User: How does a binder grip a surface where small alanine side chains offer little to hold and acidic side chains prefer to stay in water? That is the problem at this site on an MmcQ/YjbR family DNA-binding protein from Actinomycetota.

Target: MSTFEDVARLARALPETEETTSWGNLTWAVRSGGKAKPKGFVWERPLSKKDQAFLTAEGAEVPPNEVILGVRVDGLAEKEAVLAANPDFMFTTPHFNGYPAVLVRLDRVDEARLREVVTDAWLAVAPKKLADQFLAGETDS

Starting minibinder: MSPEELFKEALEEFARLARAGDLRGLREFVREVVAFAIRQGAGRDHRLSRLYRVFMGIYRVFVQ

This is the structural model for those sequences.
Amino acid sequence: MSTFEDVARLARALPETEETTSWGNLTWAVRSGGKAKPKGFVWERPLSKKDQAFLTAEGAEVPPNEVILGVRVDGLAEKEAVLAANPDFMFTTPHFNGYPAVLVRLDRVDEARLREVVTDAWLAVAPKKLADQFLAGETDS
Amino acid sequence: MSPEELFKEALEEFARLARAGDLRGLREFVREVVAFAIRQGAGRDHRLSRLYRVFMGIYRVFVQ
């Protein structure tokens, strides 16, 4: 199972990534150059009481806040697809309706899957030139 | 058509079939996407690999 230490290690391995805080939560963000603020792609996301009540009403387990990762996706169609593909460890709440992000249970995902999740999130928000350079090196072809 | 365009089109078609409640069409489409990704050698390109990973995940949930 994975932890936020694993998230930090995987995020640091991605180009132009920095660790910061947003509203008191650790956030990993990719630098976009110039004066633009770095864009967060994965972050600590504790659930509100409202989020917890929603999950309980759906008959879902309410995970502890220490294992909940917020994850950017590339759009709402992709959000729908990844939620459908990964019901064991991905979920959402009404707070995220209309926002291209999902929540991930770190306690239900191994390192190989977490690496894919973190990398895909970085690609969703990274500047296109940076993303293309990364992918060219990634394929090693 | 680029792998990125292909991936976007597959996501949109998945969403359309899901919204329509067309479960038979959805199962057929997911099978076709997985088969296509395998034929194309999904590991050659990040978007083809992601197409395979996402749609294989959907396949395991919806087709079985």

Model: It has to combine nonpolar packing with complementary charge. At the start, the binder's first and third helices cover the target's Ala77, Ala81, Ala84 and Ala85, while its arginines pair with nearby carboxylates. The binder has 64 residues, so every higher number here belongs to the target. All structures and outcomes discussed are computed predictions, not measurements.

User: In the first round, does R53M+F62Y compromise binding?

Model: Yes, it is predicted to, so the starting design stays. The binder's Arg53 forms salt bridges with target Glu116 and Asp120, and Phe62 rests on Ala84. The variant has no reliable placement on the target. Methionine cannot form those bridges, a plausible cost, but the tyrosine may also contribute.

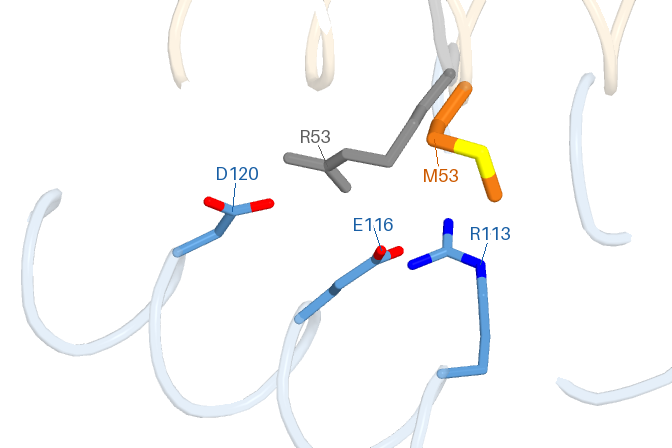
R53M is shown near target Arg113, Glu116 and Asp120, with the old side chain gray, the new one orange and target residues blue. Throughout, dashed lines are the polar contacts of just the one model drawn; the description keeps to bonds found in a majority of the models.

User: Is H46T a stronger binder, a weaker binder, or no change?

Model: Essentially no predicted change, and it is not kept. His46, in a binder loop, lies against target Leu123 and Leu135, whereas threonine only grazes Thr139. The binder's Arg50 also loses its bridge to Glu78. The histidine's packing appears dispensable.

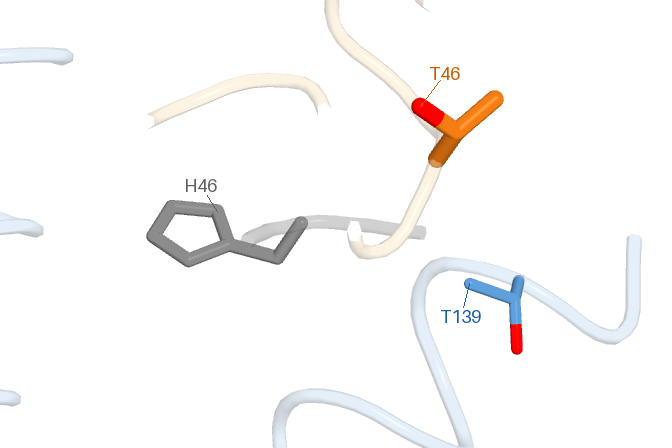
H46T is shown near target Thr139, with the old binder laid onto the new pose.

User: Good or bad for binding: F14V?

Model: Bad, by prediction, so Phe14 stays. From the first helix, its ring spans target Glu80, Ala81 and Ala84. With valine, no dependable pose emerges, perhaps because a short side chain cannot reach across that surface.

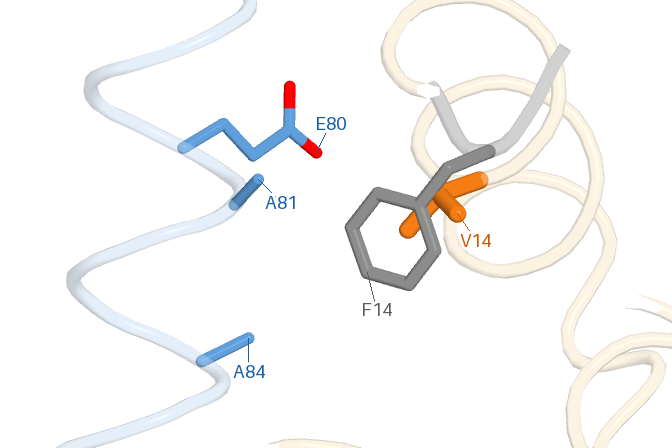
F14V is shown with target Glu80, Ala81 and Ala84.

User: Does F7N raise, lower or preserve binding?

Model: It lowers predicted binding and is dropped. Phe7, also in the first helix, leans on target Glu78, while the asparagine variant's position is uncertain. A small polar amide probably substitutes poorly for a ring against glutamate's methylene groups.

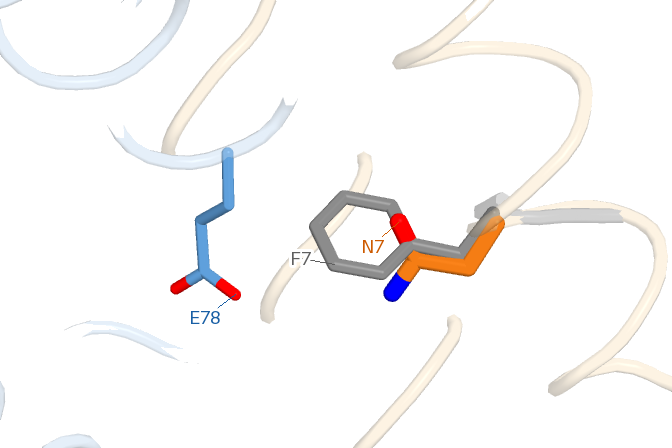
F7N is shown with target Glu78.

User: How does I58L bind compared with the best design so far?

Model: It is predicted to bind more tightly and is carried forward. In the third helix, Ile58 touches target Ala81, Ala84 and Ala85; leucine here touches Ala84 and Ala85. Elsewhere on the binder, Val61 gains Ala85 and Phe14 loses Glu80. Moving the side chain's branch outward may let the helices settle together better.

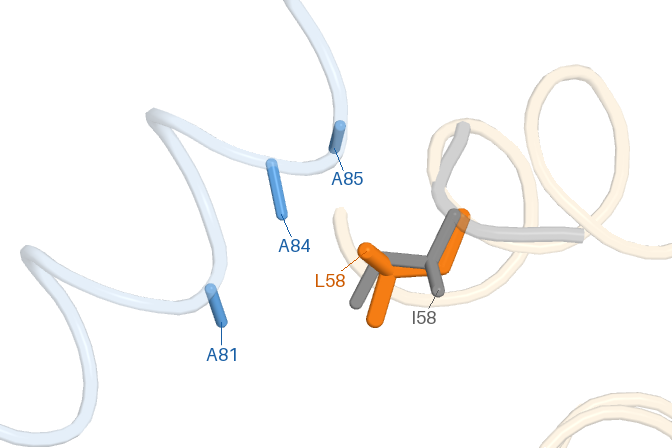
I58L is shown with target Ala81, Ala84 and Ala85.

User: Is L58R+F62W harmful or helpful to the complex?

Model: Very harmful in the prediction, so neither is kept. Leu58 and Phe62 cover target Ala84, with Leu58 also on Ala85, and the variant cannot be placed with confidence. Burying a charge against alanines could be costly, as could the larger ring, but this pair does not separate them.

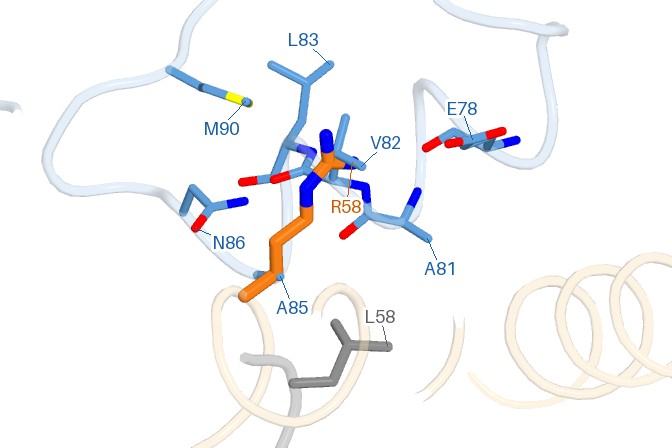
L58R is shown near target Ala81, Val82 and Ala85, with the variant laid onto the earlier design's pose.

User: Does R50K compromise binding?

Model: No, it is a large predicted improvement and becomes the best design so far. In the preceding design, Arg50 on the third helix bridges target Glu78 and Asp120. Lysine keeps the Glu78 bridge and still lies against Asp120, without bridging it. Its compact charged group may fit better, though the contacts do not explain so large a gain.

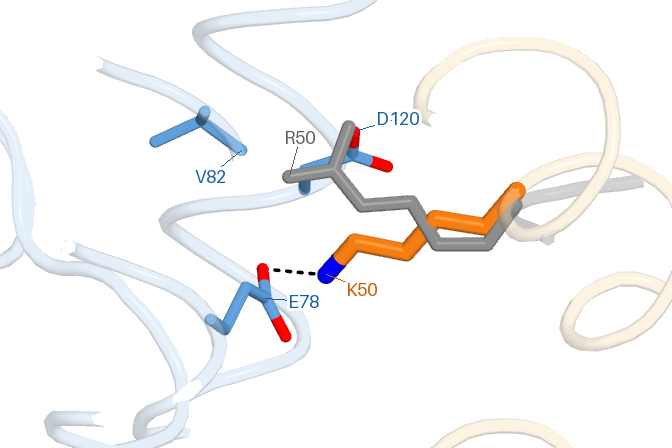
R50K is shown with target Glu78, Val82 and Asp120.

User: Sort F7D+R47K: stronger binder, weaker binder, or no change?

Model: A much weaker binder, as modelled, so it is dropped. Aspartate gives up Phe7's packing on target Glu78, and lysine in the loop only brushes Asp74, where Arg47 forms a salt bridge. Either loss could matter, as could adding negative charge near an acidic surface.

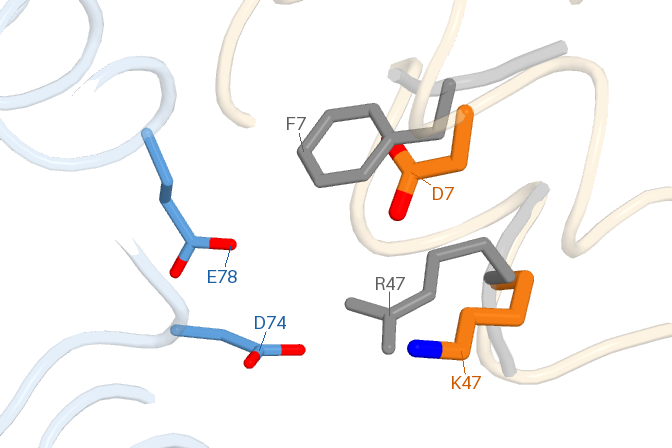
F7D+R47K is shown with target Asp74 and Glu78.

User: Is H46R good or bad for binding?

Model: Bad, according to the prediction, and His46 stays. Histidine contacts target Leu123 and Leu135; arginine lies along Thr119, Leu135 and Glu138 and bridges Asp120 and Glu138. The binder's Arg19 and Arg47 also gain bridges to Glu80 and Asp132, respectively. These contacts do not explain the decline, although salt bridges need not repay the cost of stripping water from charges.

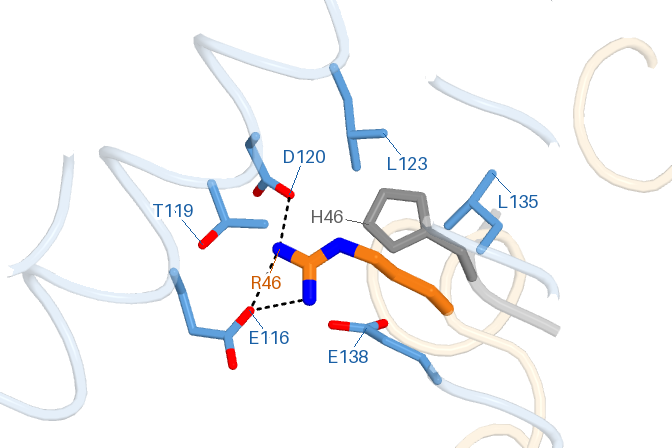
H46R is shown with target Thr119, Asp120, Leu123, Leu135 and Glu138.

User: Does V54I raise, lower or preserve binding?

Model: It raises predicted binding and is kept. Both side chains reach from the third helix to target Ala81 and Val82. Isoleucine's extra carbon may fill that space more snugly, even though the binder's Phe7 loses contact with Glu78.

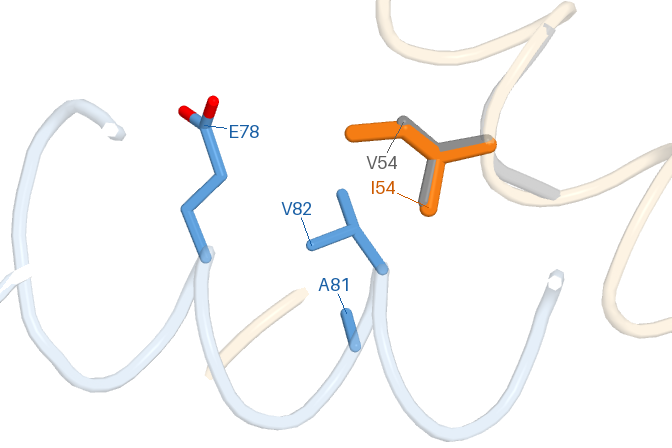
V54I is shown with target Glu78, Ala81 and Val82.

User: How does H46R+L51Y compare with the best design so far?

Model: It is expected to bind more tightly, and both replacements go forward. Position 46 trades target Leu123 and Leu135 for Glu138 and Thr139, forming a salt bridge with Glu138 and a hydrogen bond to its backbone. In the third helix, Tyr51 skims Glu78, where leucine has no steady contact. The binder's Glu12 gains Ala77, and Arg47 gains Leu135 and a bridge to Asp132. Since H46R alone fares worse before V54I is present, its effect may depend on context, and neither replacement can take sole credit.

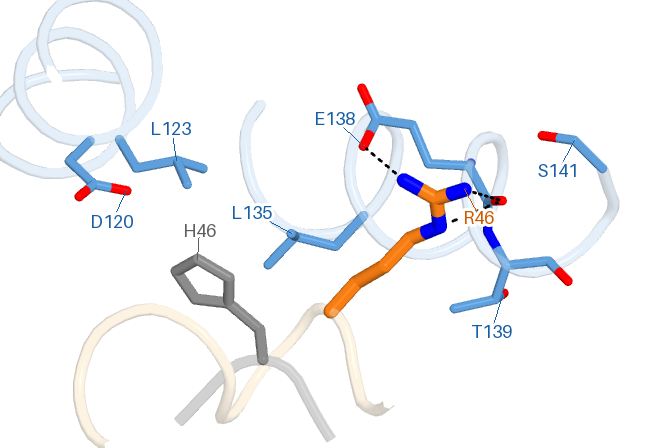
H46R is shown with target Leu123, Leu135, Glu138 and Thr139.

User: Is R46N harmful or helpful?

Model: Neither; it is predicted to be roughly neutral, so Arg46 stays. Asparagine exchanges the contacts with target Glu138 and Thr139 for a hydrogen bond to the backbone of Leu135. This suggests that the Glu138 salt bridge is not essential.

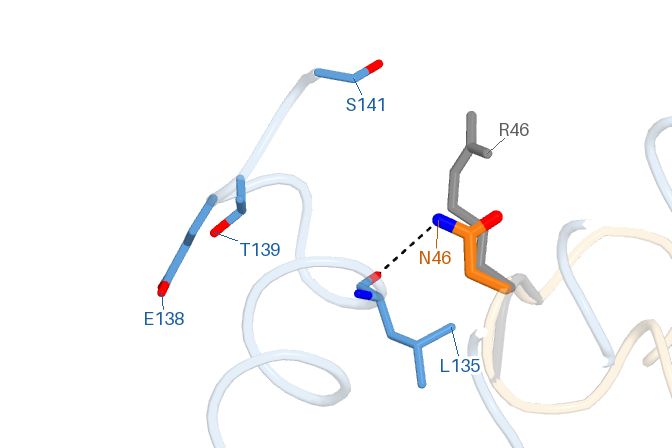
R46N is shown with target Leu135, Glu138 and Thr139.

User: Does K50N compromise binding?

Model: Yes, predicted binding weakens, and Lys50 stays. Asparagine still touches target Asp120, but the salt bridge to Glu78 becomes a hydrogen bond, and the binder's Arg46 loses Thr139. A neutral amide probably serves less well than a positive charge between these carboxylates.

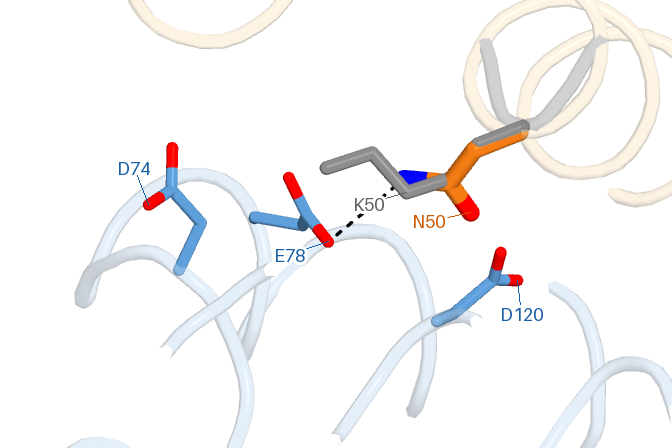
K50N is shown with target Asp74, Glu78 and Asp120.

User: Where does V61D fall: stronger, weaker, or no change?

Model: About no change in computed binding, so Val61 remains. Near the end of the third helix, valine rests on target Ala85 and Pro87, while aspartate only grazes the stretch from Ala84 to Pro87. This edge may be open enough for the charge to stay hydrated.

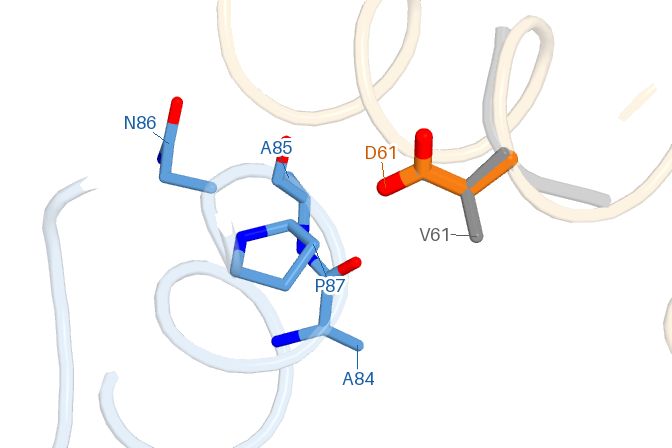
V61D is shown with target Ala84, Ala85, Asn86 and Pro87.

User: Good or bad for binding: L58F?

Model: Very bad, by prediction, so Leu58 stays. In the best design so far, leucine covers target Ala81, Ala84 and Ala85, and phenylalanine does too. However, the binder's Glu12 loses Ala77, Phe14 loses Ala84, and Arg46 stops packing against Glu138. The ring may prop the surfaces apart.

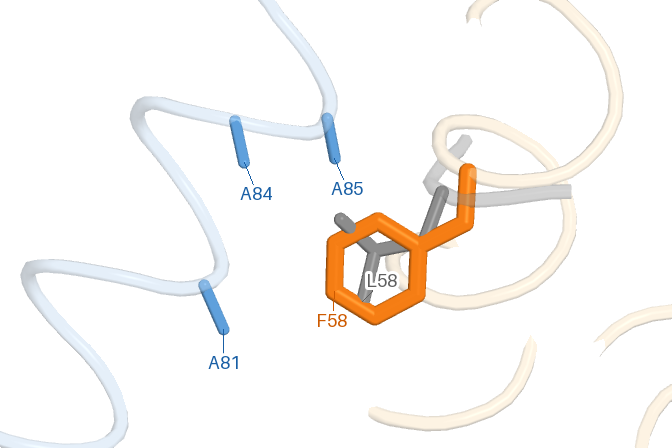
L58F is shown with target Ala81, Ala84 and Ala85.

User: Does P3E raise, lower or preserve binding?

Model: It preserves predicted binding and is not adopted. Neither residue, at the start of the first helix, makes steady target contact, which probably explains the tolerance. The binder's Arg46 gains backbone hydrogen bonds to Phe134 and Leu135 without evident benefit.

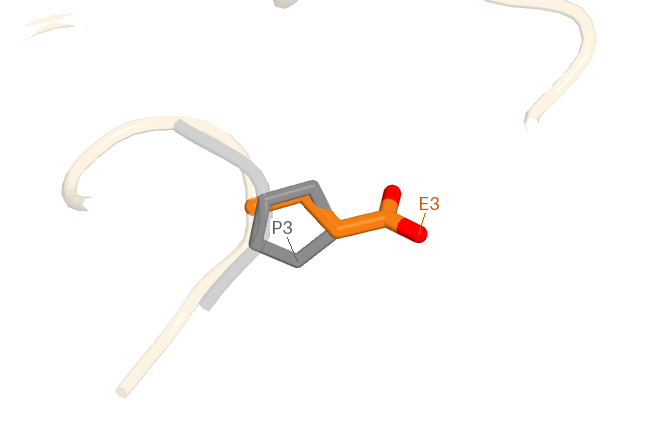
P3E is shown with no target residue close enough to draw.

User: How does I54M+L58Y bind compared with the best design so far?

Model: Far more weakly, as modelled, and it is dropped. Methionine keeps isoleucine's contacts with target Glu78, Ala81 and Val82. Tyrosine adds a hydrogen bond to the Ala81 backbone but loses Ala85. Elsewhere, the binder's Arg60 gains a hydrogen bond to the Ala85 backbone, Glu12 and Phe14 lose their alanine contacts, and Arg53 nears the like-charged Arg113. The resemblance to L58F suggests crowding at 58, though methionine may share the blame.

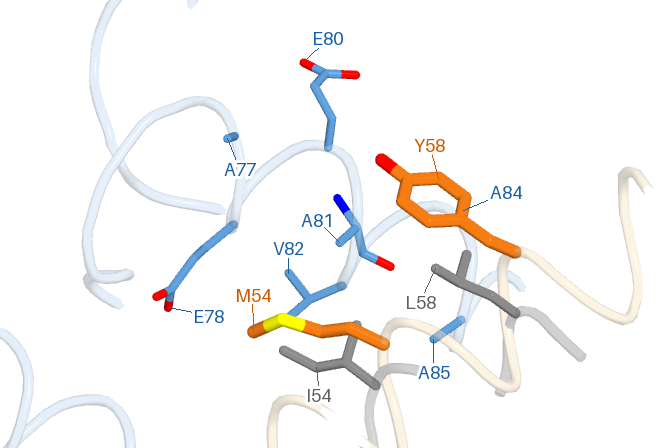
I54M+L58Y is shown with target Glu78, Ala81, Val82, Ala84 and Ala85.

User: Is I54Y harmful or helpful?

Model: Harmful in the prediction, so Ile54 stays. Tyrosine retains target Glu78 and Val82 and adds a hydrogen bond to Glu78, but loses Ala81. Contacts also shift at the binder's Phe14 and Arg46. A close aliphatic fit over Ala81 seems worth more than the new bond.

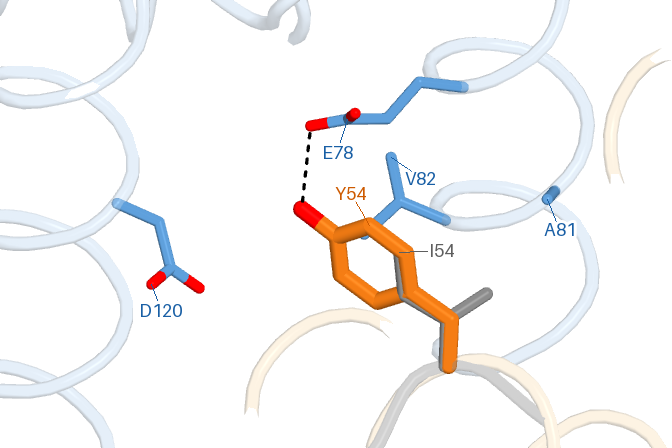
I54Y is shown with target Glu78, Ala81, Val82 and Asp120.

User: Does R47I compromise binding?

Model: Yes, it is expected to, and Arg47 stays. Isoleucine maintains the loop's contact with target Leu135 but cannot form the salt bridge to Asp132, so the charge probably contributes here.

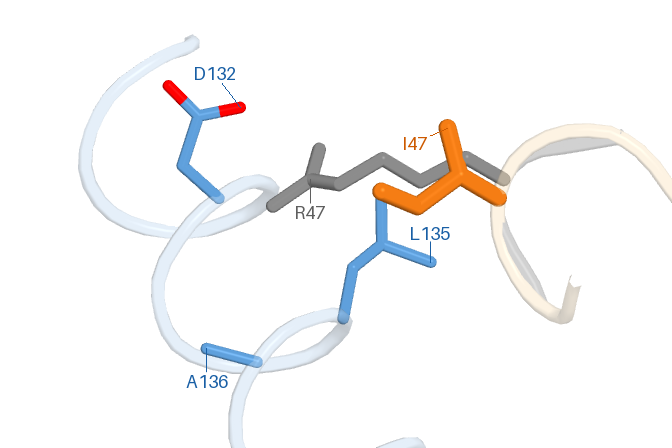
R47I is shown with target Asp132, Leu135 and Ala136.

User: Which design is best overall?

Model: The one carrying H46R+R50K+L51Y+V54I+I58L. It is predicted to bind far better than the start, with a confidently modelled interface.

Final sequence: MSPEELFKEALEEFARLARAGDLRGLREFVREVVAFAIRQGAGRDRRLSKYYRIFMGLYRVFVQ

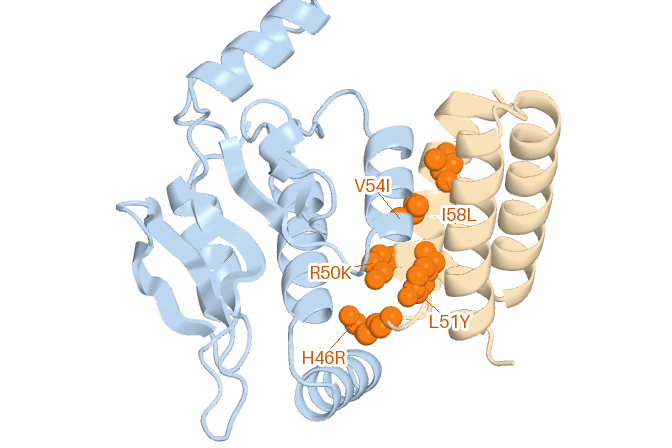
The whole final complex is shown with the target pale blue, the binder pale orange and side chains that differ from the start as orange spheres.

User: What does this target want from a binder?

Model: The predictions favor a closely fitted nonpolar center bordered by positive charge. On the binder's third helix, Ile54 and Leu58 suit the patch formed by target Ala81, Val82, Ala84 and Ala85. Aromatic replacements there fare worse, even when they add a hydrogen bond. On the first helix, by contrast, Phe7 and Phe14 do better than the smaller residues tried, although Phe7 has no steady target contact in the final design.

Around that center, the predictions favor lysine at binder position 50, over both arginine and asparagine, facing target Glu78, and arginine at 47 facing Asp132. Keeping Arg53 against Glu116 and Asp120, and Phe62 against Ala84, looks prudent, but these are changed only in paired replacements. Arg46 and Tyr51 are favored together, though asparagine serves about as well at 46, and positions 3 and 61 tolerate acidic residues.

The changes to avoid, on these predictions, are putting rings at 54 or 58, shrinking the first helix's phenylalanines at 7 or 14, and removing the positive charge at 47 or 50.